This nanobody was redesigned by computer, a few side chains at a time, to bind a DUF3892 domain-containing protein from Flavobacterium. The target sequence used may be only one domain of the full protein. Every structure and every verdict on binding here was predicted by computer, and none was measured in a laboratory.

Target sequence: MERYYISQVRKDIHGVVTDVMLHFSNSQTLSIIGIKNTAFVIQLINSGNSVYTMIWGYPTWHSGAEVSVVRSADGRSYLRTNRNQNDRDNLDNLFPLQN

Starting nanobody: QVQLVESGGGLVQAGGSLRLSCAASGRTSNILAMGWFRQAPGKEREFVAVVNTLVGNTDYAHSVKGRFTISRDNAKNTVYLQMNSLKPEDTAVYYCAVPTGLGFFSSYAYWGQGTQVTVSS

Folding the sequences together gives this model.
Amino acid sequence: MERYYISQVRKDIHGVVTDVMLHFSNSQTLSIIGIKNTAFVIQLINSGNSVYTMIWGYPTWHSGAEVSVVRSADGRSYLRTNRNQNDRDNLDNLFPLQN
Amino acid sequence: QVQLVESGGGLVQAGGSLRLSCAASGRTSNILAMGWFRQAPGKEREFVAVVNTLVGNTDYAHSVKGRFTISRDNAKNTVYLQMNSLKPEDTAVYYCAVPTGLGFFSSYAYWGQGTQVTVSS
């Protein structure tokens, strides 16, 4: 019903997503929230919100894959899209933040 | 609420060029794409071109690829359609449109009133 979308990402030198361009959708509108760091998005997901990627394609933006929180072996949390056999939808393949 | 106003239409000979403009006003801060569509008499409205207003990527209908170029100014409120090598079959009313959601052509909810382009042979 209500859903968040990520259209762009910023990565650190190790390829880890640090910041995103975040959007909010309800049943009638899709609005730009702005640039948010990974911690903000992790908190959204952990609070029960749905976050998806948003991908560009003919003839406009499309909904992509669900984003989830994954905990690494060292205890840090990071964002990931589960592989669904469509790499185009993954966080790693989104446009970079344009600053 | 977004208002769109097209301009730049007119009569041009085949092989000629024309540049359309679409000015957006109102609540423009949430615009994620701006597109051009056209409708010839007796035909359904068809997609022509689109620009991604966040990143700048473009897409085109096959029938205009290589001849038409969509662009946007730095103010992010105006898009252009440069139409080169015009053919009589390009004759149509051209509409600017903005989507309010994700997905296909039905997501385009705001439309301008259109500008006539007539290409004579």

Residues in both chains are numbered sequentially along the sequences shown. The site on the target is built mostly from strands, with Y5, S7, Q8, H23, L30, S31, I32, M54, W56, G57, T60, W61, H62 and S63 in them, while Y58, P59, F95 and Q98 lie in loops. It is a largely greasy, aromatic surface, with W56 and W61 prominent, and its strand backbone offers further hydrogen bonds.

In the starting model, the binder met this surface with all three of its variable loops. CDR1 placed N30 on target S31 and L32 on target L30 and I32. CDR2 laid V50, N52, L54, V55 and N57 over the tryptophans and F95. In CDR3, L102 reached deepest, touching Y5, L30, M54, W61, H62 and S63, while the backbone of T100 and G103 hydrogen-bonded to that of L30 and W61. The framework residue F47 rested on Y58.

The first round tested F105→K in CDR3. The original phenylalanine lay against target Y58 and P59, so the substitution exchanged an aromatic ring for a long, positively charged chain. Carrying F105→K, the complex with the target was predicted to be about as stable as the best design so far, which stayed unchanged. The lysine made only slight contact with P59, while the binder's F47 now reached that proline as well. That new contact may have offset the lost ring.

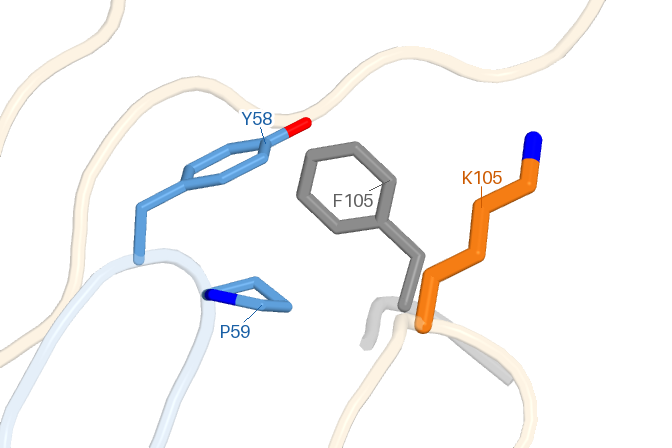
F105→K beside target Y58 and P59, with the old side chain in gray, the new one in orange and the target's residues in blue. Throughout, dashed lines are the polar contacts of just the one model drawn; the description keeps to bonds found in a majority of the models.

The second round joined two CDR2 substitutions, V50→N/V55→Y. V50 packed against target W56, and V55 against Q8 and F95. The pair was predicted to yield a binder that gripped the target less firmly than the best design so far, so neither was kept. Yet the model showed added contacts: N50 still lay on W56 and its side chain hydrogen-bonded to the backbone of P59, while the side chain of Y55 hydrogen-bonded to the backbone of S7 and its ring touched Q8, W61 and F95. The contacts do not explain the loss, and the pair does not show which change mattered.

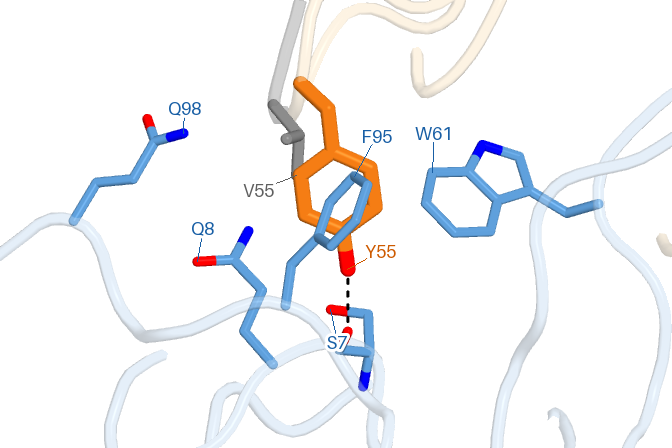
V55→Y in CDR2, near target S7, Q8, W61, F95 and Q98.

The third round combined S29→N/N52→S/F105→S. S29, in CDR1, only grazed target I32. N52, in CDR2, packed on W56 and W61, and F105 lay on Y58 and P59. The triple variant was predicted to bind the target less avidly than the best design so far, and it was set aside. N29 still only grazed I32, S52 kept both tryptophans, and S105 retained just a light touch on P59. Losing the phenylalanine's contacts cannot be the whole story, because F105→K had lost much the same without a predicted penalty. The three changes remain unseparated.

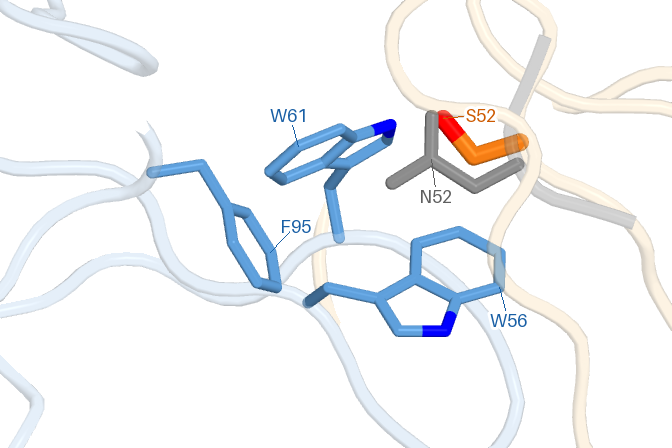
N52→S in CDR2, facing target W56, W61 and F95.

Next came S29→L/V51→I/L54→F. S29 and V51 made only marginal contact, with target I32 and W56 respectively, whereas L54, in CDR2, packed on W61. Binding of the target after these three substitutions was predicted to deteriorate, and the best design so far stood. L29 and I51 remained marginal. F54 turned to M21, H23 and I32 instead of W61, and the neighboring V55 lost its contact with Q8. The larger phenylalanine ring may simply not have fitted where leucine had sat, though the other two changes cannot be excluded.

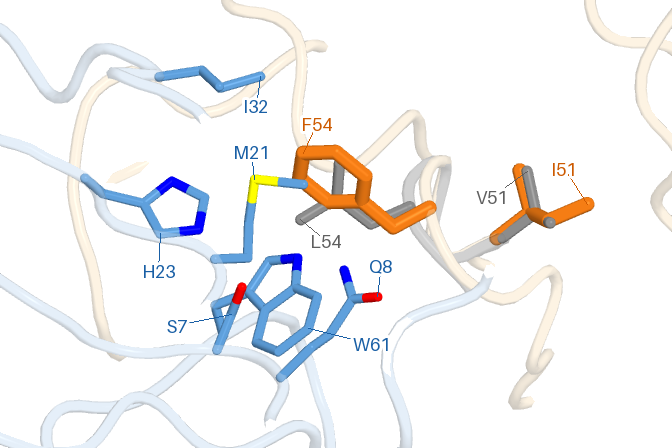
L54→F and V51→I in CDR2, with target S7, Q8, M21, H23, I32 and W61.

The fifth round paired L32→I/F104→E. L32, in CDR1, packed on target L30 and I32, and its backbone hydrogen-bonded to W61. F104, in CDR3, only brushed P59 and T60. The interaction made by the double variant was predicted to gain strength over the best design so far, so both substitutions were carried forward. I32 kept the backbone hydrogen bond and now packed on target I32, M54 and W61, while E104 made no lasting contact. The new greasy contacts of I32 are a plausible source of the gain, but this round could not divide the credit between the two positions.

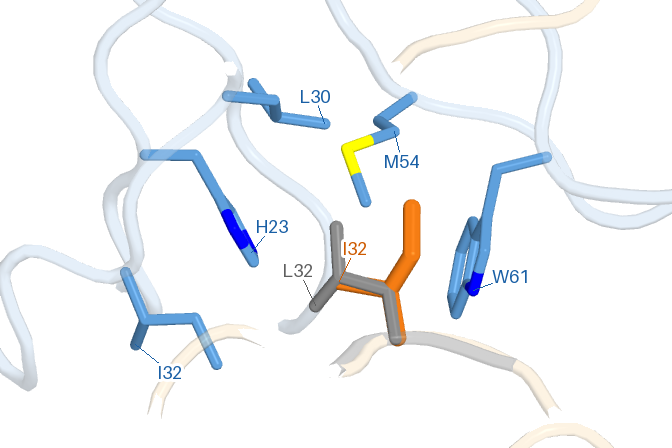
L32→I in CDR1, among target H23, L30, I32, M54 and W61.

With I32 and E104 in place, the next round tried N30→S/N57→Y/S106→T. N30, in CDR1, packed on target S31 and its side chain hydrogen-bonded to the backbone of I32. N57, in CDR2, lay on W56 and F95, and S106, in CDR3, had no lasting contact. Carrying all three, the complex was predicted to be less stable than the best design so far, and none was kept. Y57 held the same two residues and T106 still touched nothing, but S30 merely skimmed L30 and I32. Serine is shorter than asparagine, and its lost contacts are a reasonable suspect, though not an isolated one.

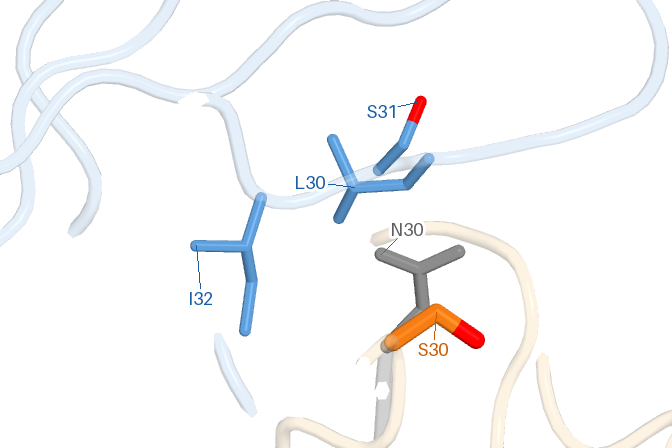
N30→S in CDR1, beside target L30, S31 and I32.

The following round tested V55→Y alone. In the best design so far, V55 packed on target Q8 and F95. The substitution was predicted to yield a binder that gripped the target less firmly, so valine stayed. Y55 packed on F95, P96 and Q98, with a hydrogen bond from its backbone to Q98. F47 also gained P59, and the backbone of L54 gained a hydrogen bond to Q8. More contacts therefore did not mean better predicted binding. Tyrosine's greater bulk may have carried a cost that a contact list does not show.

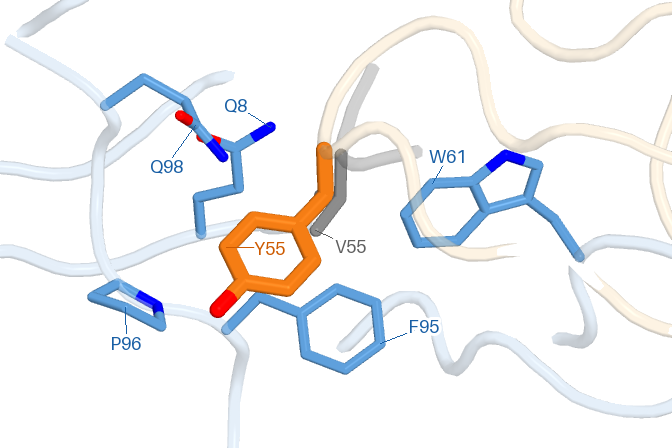
V55→Y in CDR2, with target Q8, W61, F95, P96 and Q98.

Three neighboring CDR3 positions changed together in T100→I/L102→W/G103→S. T100 only grazed target Q28, T29 and L30. L102 filled the greasy patch formed by Y5, L30, M54, W61, H62 and S63, and the backbone of G103 hydrogen-bonded to that of W61. The variant was predicted to bind the target less avidly than the best design so far, which remained in place. W102 left that patch and packed on S27, and S103 lost the backbone bond and only skimmed S25. I100 stayed marginal, the binder's I32 lost target I32, and Y108 gained P59. Tryptophan was probably too large for the space leucine had filled, although the round did not isolate it.

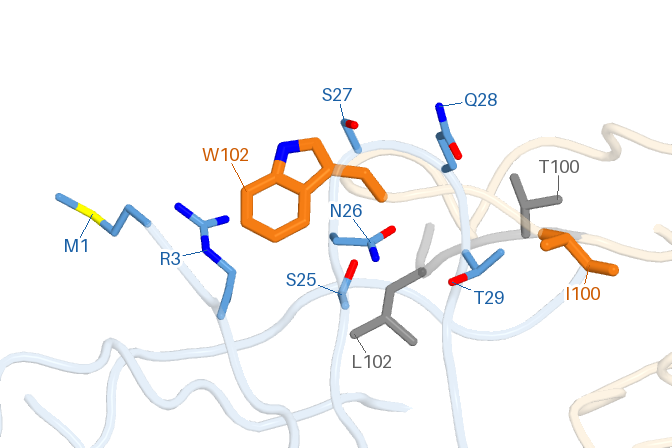
L102→W and T100→I in CDR3, with the old binder laid onto the new pose and target M1, R3, S25, N26, S27, Q28 and T29 shown.

Another round combined N52→S/G103→S. N52 packed on target W56 and W61, and the backbone of G103 was bonded to that of W61. Binding of the target by this variant was predicted to deteriorate markedly, and both substitutions were dropped. Even so, S52 kept both tryptophans, and S103 kept its backbone bond while adding contact with P59 and a hydrogen bond to H62. The binder's I32 exchanged target I32 for L30, L54 gained H23, V55 gained W61, and D59 lost its hydrogen bond to W56. These mixed shifts do not account for so large a predicted loss.

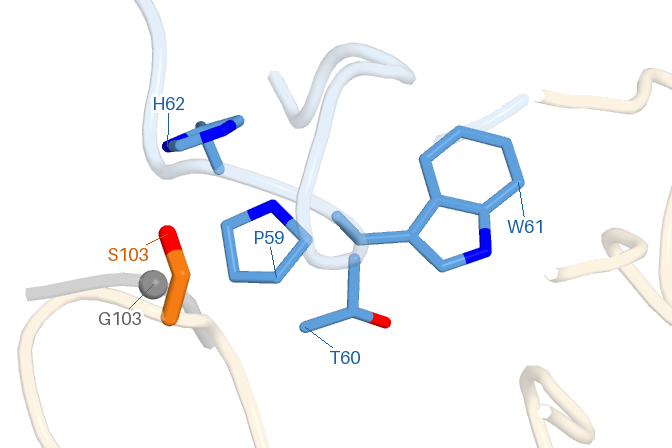
G103→S in CDR3, near target P59, T60, W61 and H62.

The next round changed D59→L alone. D59, at the end of the CDR2 contact region, was hydrogen-bonded to target W56. The interaction made by the D59→L variant was predicted to gain strength over the best design so far, and L59 was carried forward. L59 packed on W56, G57 and Y58, while P99 gained T60 and Y108 gained P59. A greasy side chain likely suits these aromatic neighbors better than a charged one, even at the cost of a hydrogen bond.

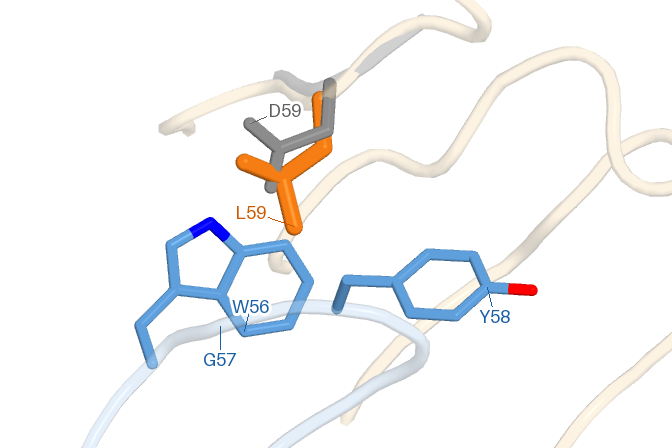
D59→L in CDR2, against target W56, G57 and Y58.

The same position was tested again in L59→V/Y108→F. L59 packed on target W56, G57 and Y58. Y108, in CDR3, packed on P59 and T60, and its side chain hydrogen-bonded to the backbone of P59. Carrying both substitutions, the complex was predicted to be about as stable as the best design so far, which was left as it was. V59 kept W56 and Y58, whereas F108 kept only T60 and lost the hydrogen bond. P99 also lost T60. Valine is smaller than leucine but still greasy, which may be why it was tolerated.

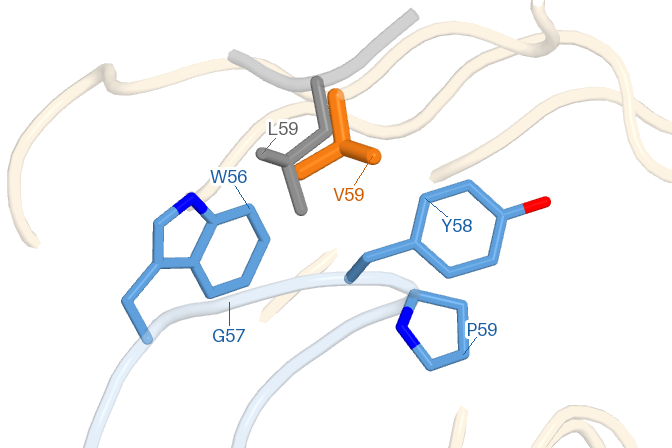
L59→V in CDR2, with target W56, G57, Y58 and P59.

The next pair was V51→D/Y108→H. V51 only grazed target W56, while Y108 had the contacts with P59 and T60 just described. The pair was predicted to yield a binder that gripped the target about as firmly as the best design so far, so neither replaced the existing residue. D51 was still marginal and H108 had no lasting contact. N57 lost W56 and P99 lost T60, but F47 gained P59 and F105 gained T60. Those gains may have balanced the losses.

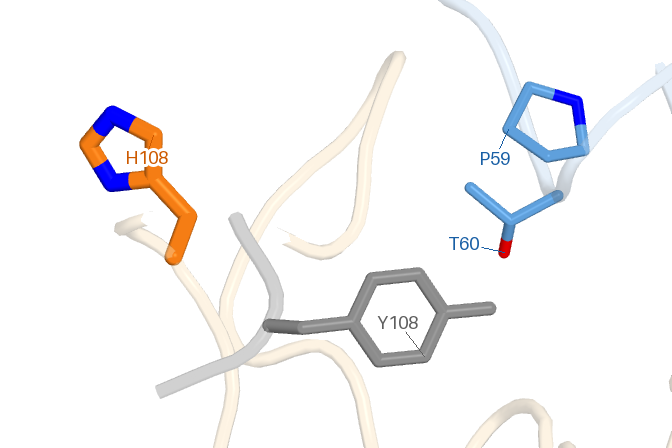
Y108→H in CDR3, beside target P59 and T60.

G103→H was then tested alone, at the glycine whose backbone bonded to that of target W61. This variant was predicted to bind the target about as well as the best design so far, and glycine was retained. H103 kept the backbone bond and packed on P59 and H62. The binder's I32 gained L30, the T100 backbone bonded to that of L30, and E104 formed a hydrogen bond to H62, while P99 lost T60. The extra contacts brought no clear predicted benefit.

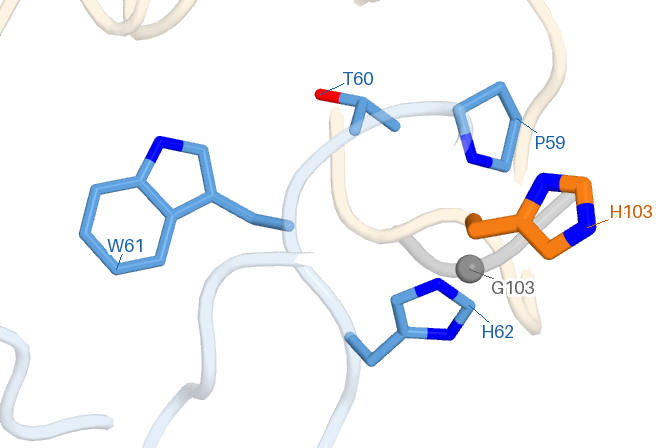
G103→H in CDR3, near target P59, T60, W61 and H62.

Another single substitution, E104→I, replaced a charged CDR3 residue that only brushed target P59 and T60. Binding of the target was predicted to remain comparable, and E104 stayed. I104 still did no more than graze P59. With so little contact before or after, the switch from charge to grease probably had little to act on.

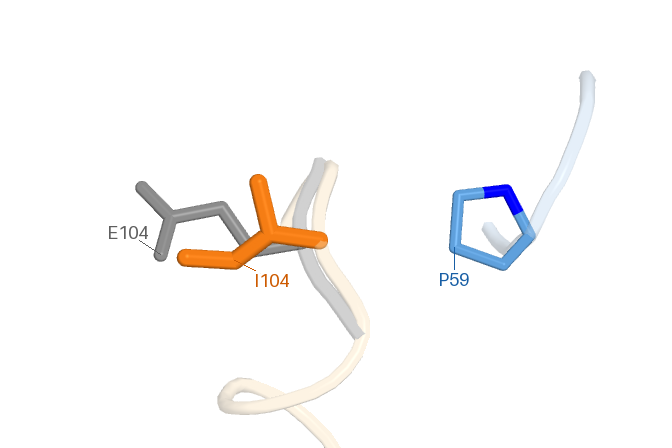
E104→I in CDR3, close to target P59.

S29→H came next, in CDR1, where the serine just reached target I32. The interaction made by this variant was predicted to keep the strength of the best design so far, and serine stayed. H29 touched I32 as lightly as S29 had, which is consistent with a position at the margin of the interface.

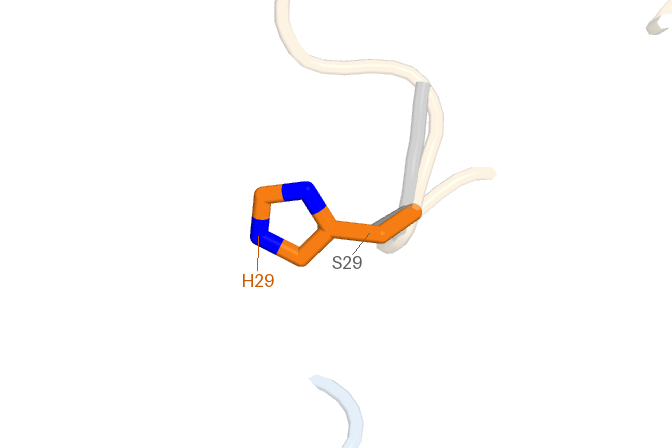
S29→H in CDR1, where no target residue lies close enough to be drawn.

The next round grouped N52→V/P99→Q/E104→I. N52 packed on target W56 and W61, P99 on T60, and E104 only brushed P59 and T60. Carrying all three, the complex was predicted to be far less stable than the best design so far, and none was kept. V52 still held both tryptophans, and Q99 packed on T60 and W61 with a side-chain hydrogen bond to the backbone of W61. I104 had no lasting contact. F47 gained P59, and L54 gained H23 and a backbone hydrogen bond to Q8. However, N30 lost S31 and its bond to I32, and the binder's I32 lost target I32. Those CDR1 losses may have contributed. E104→I alone had been neutral, so suspicion falls more on the other two changes or on the combination.

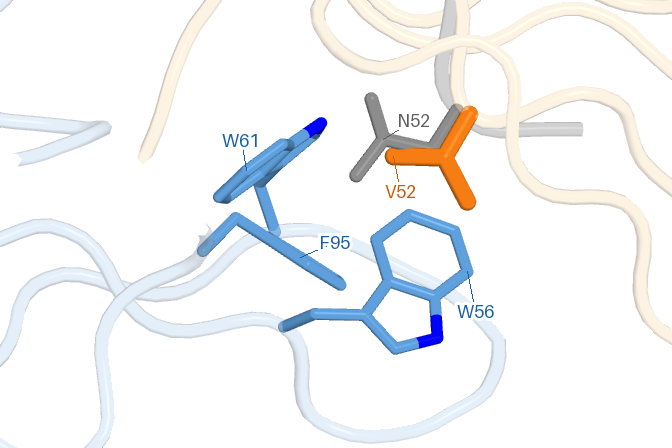
N52→V in CDR2, facing target W56, W61 and F95.

Then came V51→S/G101→E/Y108→K. V51 grazed target W56 and G101 grazed T60, while Y108 packed on P59 and T60 and hydrogen-bonded to the backbone of P59. The trio was predicted to yield a binder that gripped the target more firmly than the best design so far, and all three substitutions were carried forward. S51 and E101 remained marginal, and K108 made no lasting contact. F47 gained P59 and F105 gained T60, but the same gains had accompanied a neutral result with V51→D/Y108→H. The contacts therefore do not explain the improvement, and its source among the three is unknown.

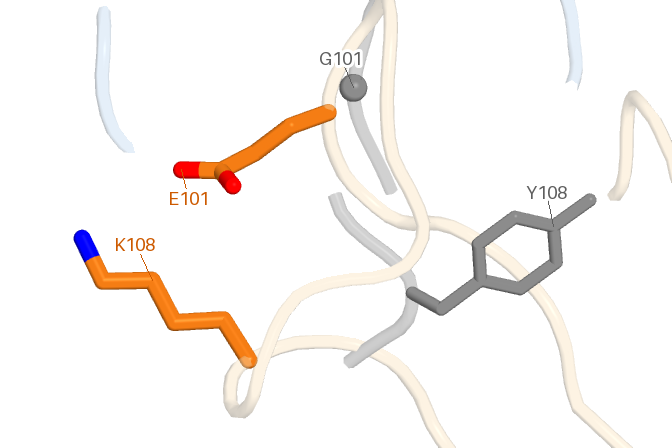
Y108→K and G101→E in CDR3, with the old binder laid onto the new pose and no target residue close enough to be drawn.

The following round tested I32→E/F105→Y. I32, in CDR1, packed on target I32 and W61 and kept its backbone hydrogen bond to W61. F105, in CDR3, packed on P59 and T60. This variant was predicted to bind the target much less avidly than the best design so far, which was retained. The model did not place either new side chain reliably, so their contacts cannot be read. Glutamate's negative charge is a likely poor match for the greasy surroundings of position 32, but F105→Y was not separated from it.

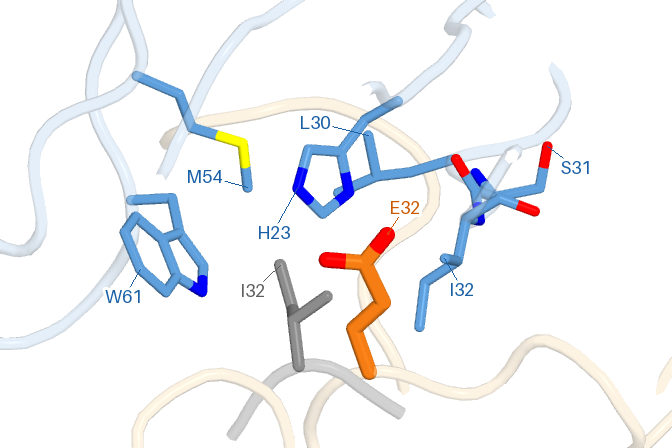
I32→E in CDR1, among target H23, L30, S31, I32, M54 and W61.

The last round tested L54→I alone, in CDR2, where L54 packed on target W61. Binding of the target after this substitution was predicted to deteriorate, so leucine stayed. I54 packed on Q8, H23, I32 and W61, and the binder's I32 gained L30, while V55 lost Q98. Isoleucine is as greasy as leucine and similar in size, so the different branching of the side chain may matter here. The longer contact list again failed to signal better binding.

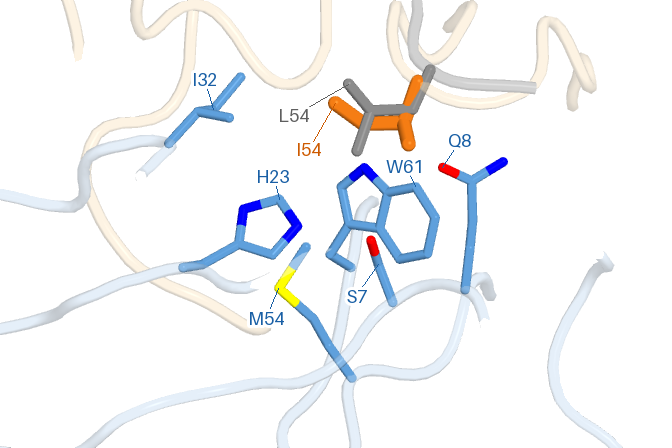
L54→I in CDR2, with target S7, Q8, H23, I32, M54 and W61.

The overall best was therefore the design carrying L32→I, F104→E, D59→L, V51→S, G101→E and Y108→K, with a large predicted improvement over the starting nanobody.

Final nanobody: QVQLVESGGGLVQAGGSLRLSCAASGRTSNIIAMGWFRQAPGKEREFVAVSNTLVGNTLYAHSVKGRFTISRDNAKNTVYLQMNSLKPEDTAVYYCAVPTELGEFSSKAYWGQGTQVTVSS

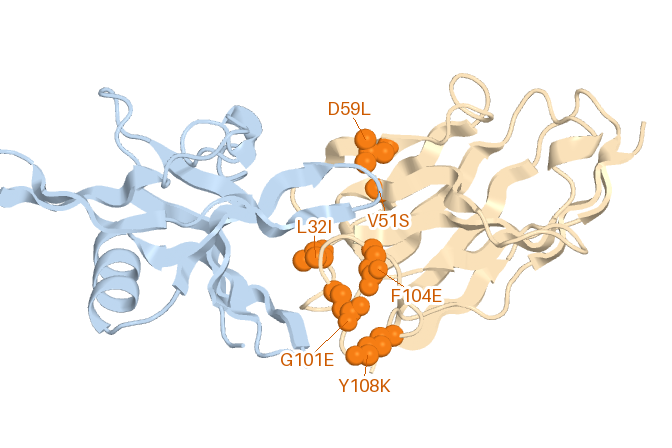
The whole final complex, with the target in pale blue, the binder in pale orange and the side chains that differ from the start as orange spheres.

The predictions favor a binder that covers W56 and W61 with snug, mostly greasy side chains. Position 59 gives the clearest lesson: leucine improved on aspartate by itself, and valine was tolerated in a pair. Position 32 also appears to want a greasy residue. Isoleucine arrived in an improved pair, and glutamate in a much weaker one. At 54, leucine is favored, since isoleucine alone and phenylalanine in a group both fared worse. At 55, valine is favored over tyrosine, which lost alone and in a pair.

Other advice is less certain because edits came together. It seems prudent to keep N30 for its contacts with S31 and I32, L102 for its greasy patch, and N52 over the tryptophans, as every variant at these positions belonged to a losing group. G103 supplies a backbone bond to W61. Histidine preserved both that bond and the predicted binding, while serine appeared only in losing groups.

The edge of the interface is more permissive. Glutamate and isoleucine at 104 performed alike, histidine at 29 was neutral, and position 108 accepted phenylalanine or histidine in neutral pairs and lysine in an improved trio. Position 105 tolerated lysine alone, though serine and tyrosine there came in losing groups. What the predictions advise against is charge at position 32, extra bulk at 55, and treating a longer list of contacts as proof of a better binder.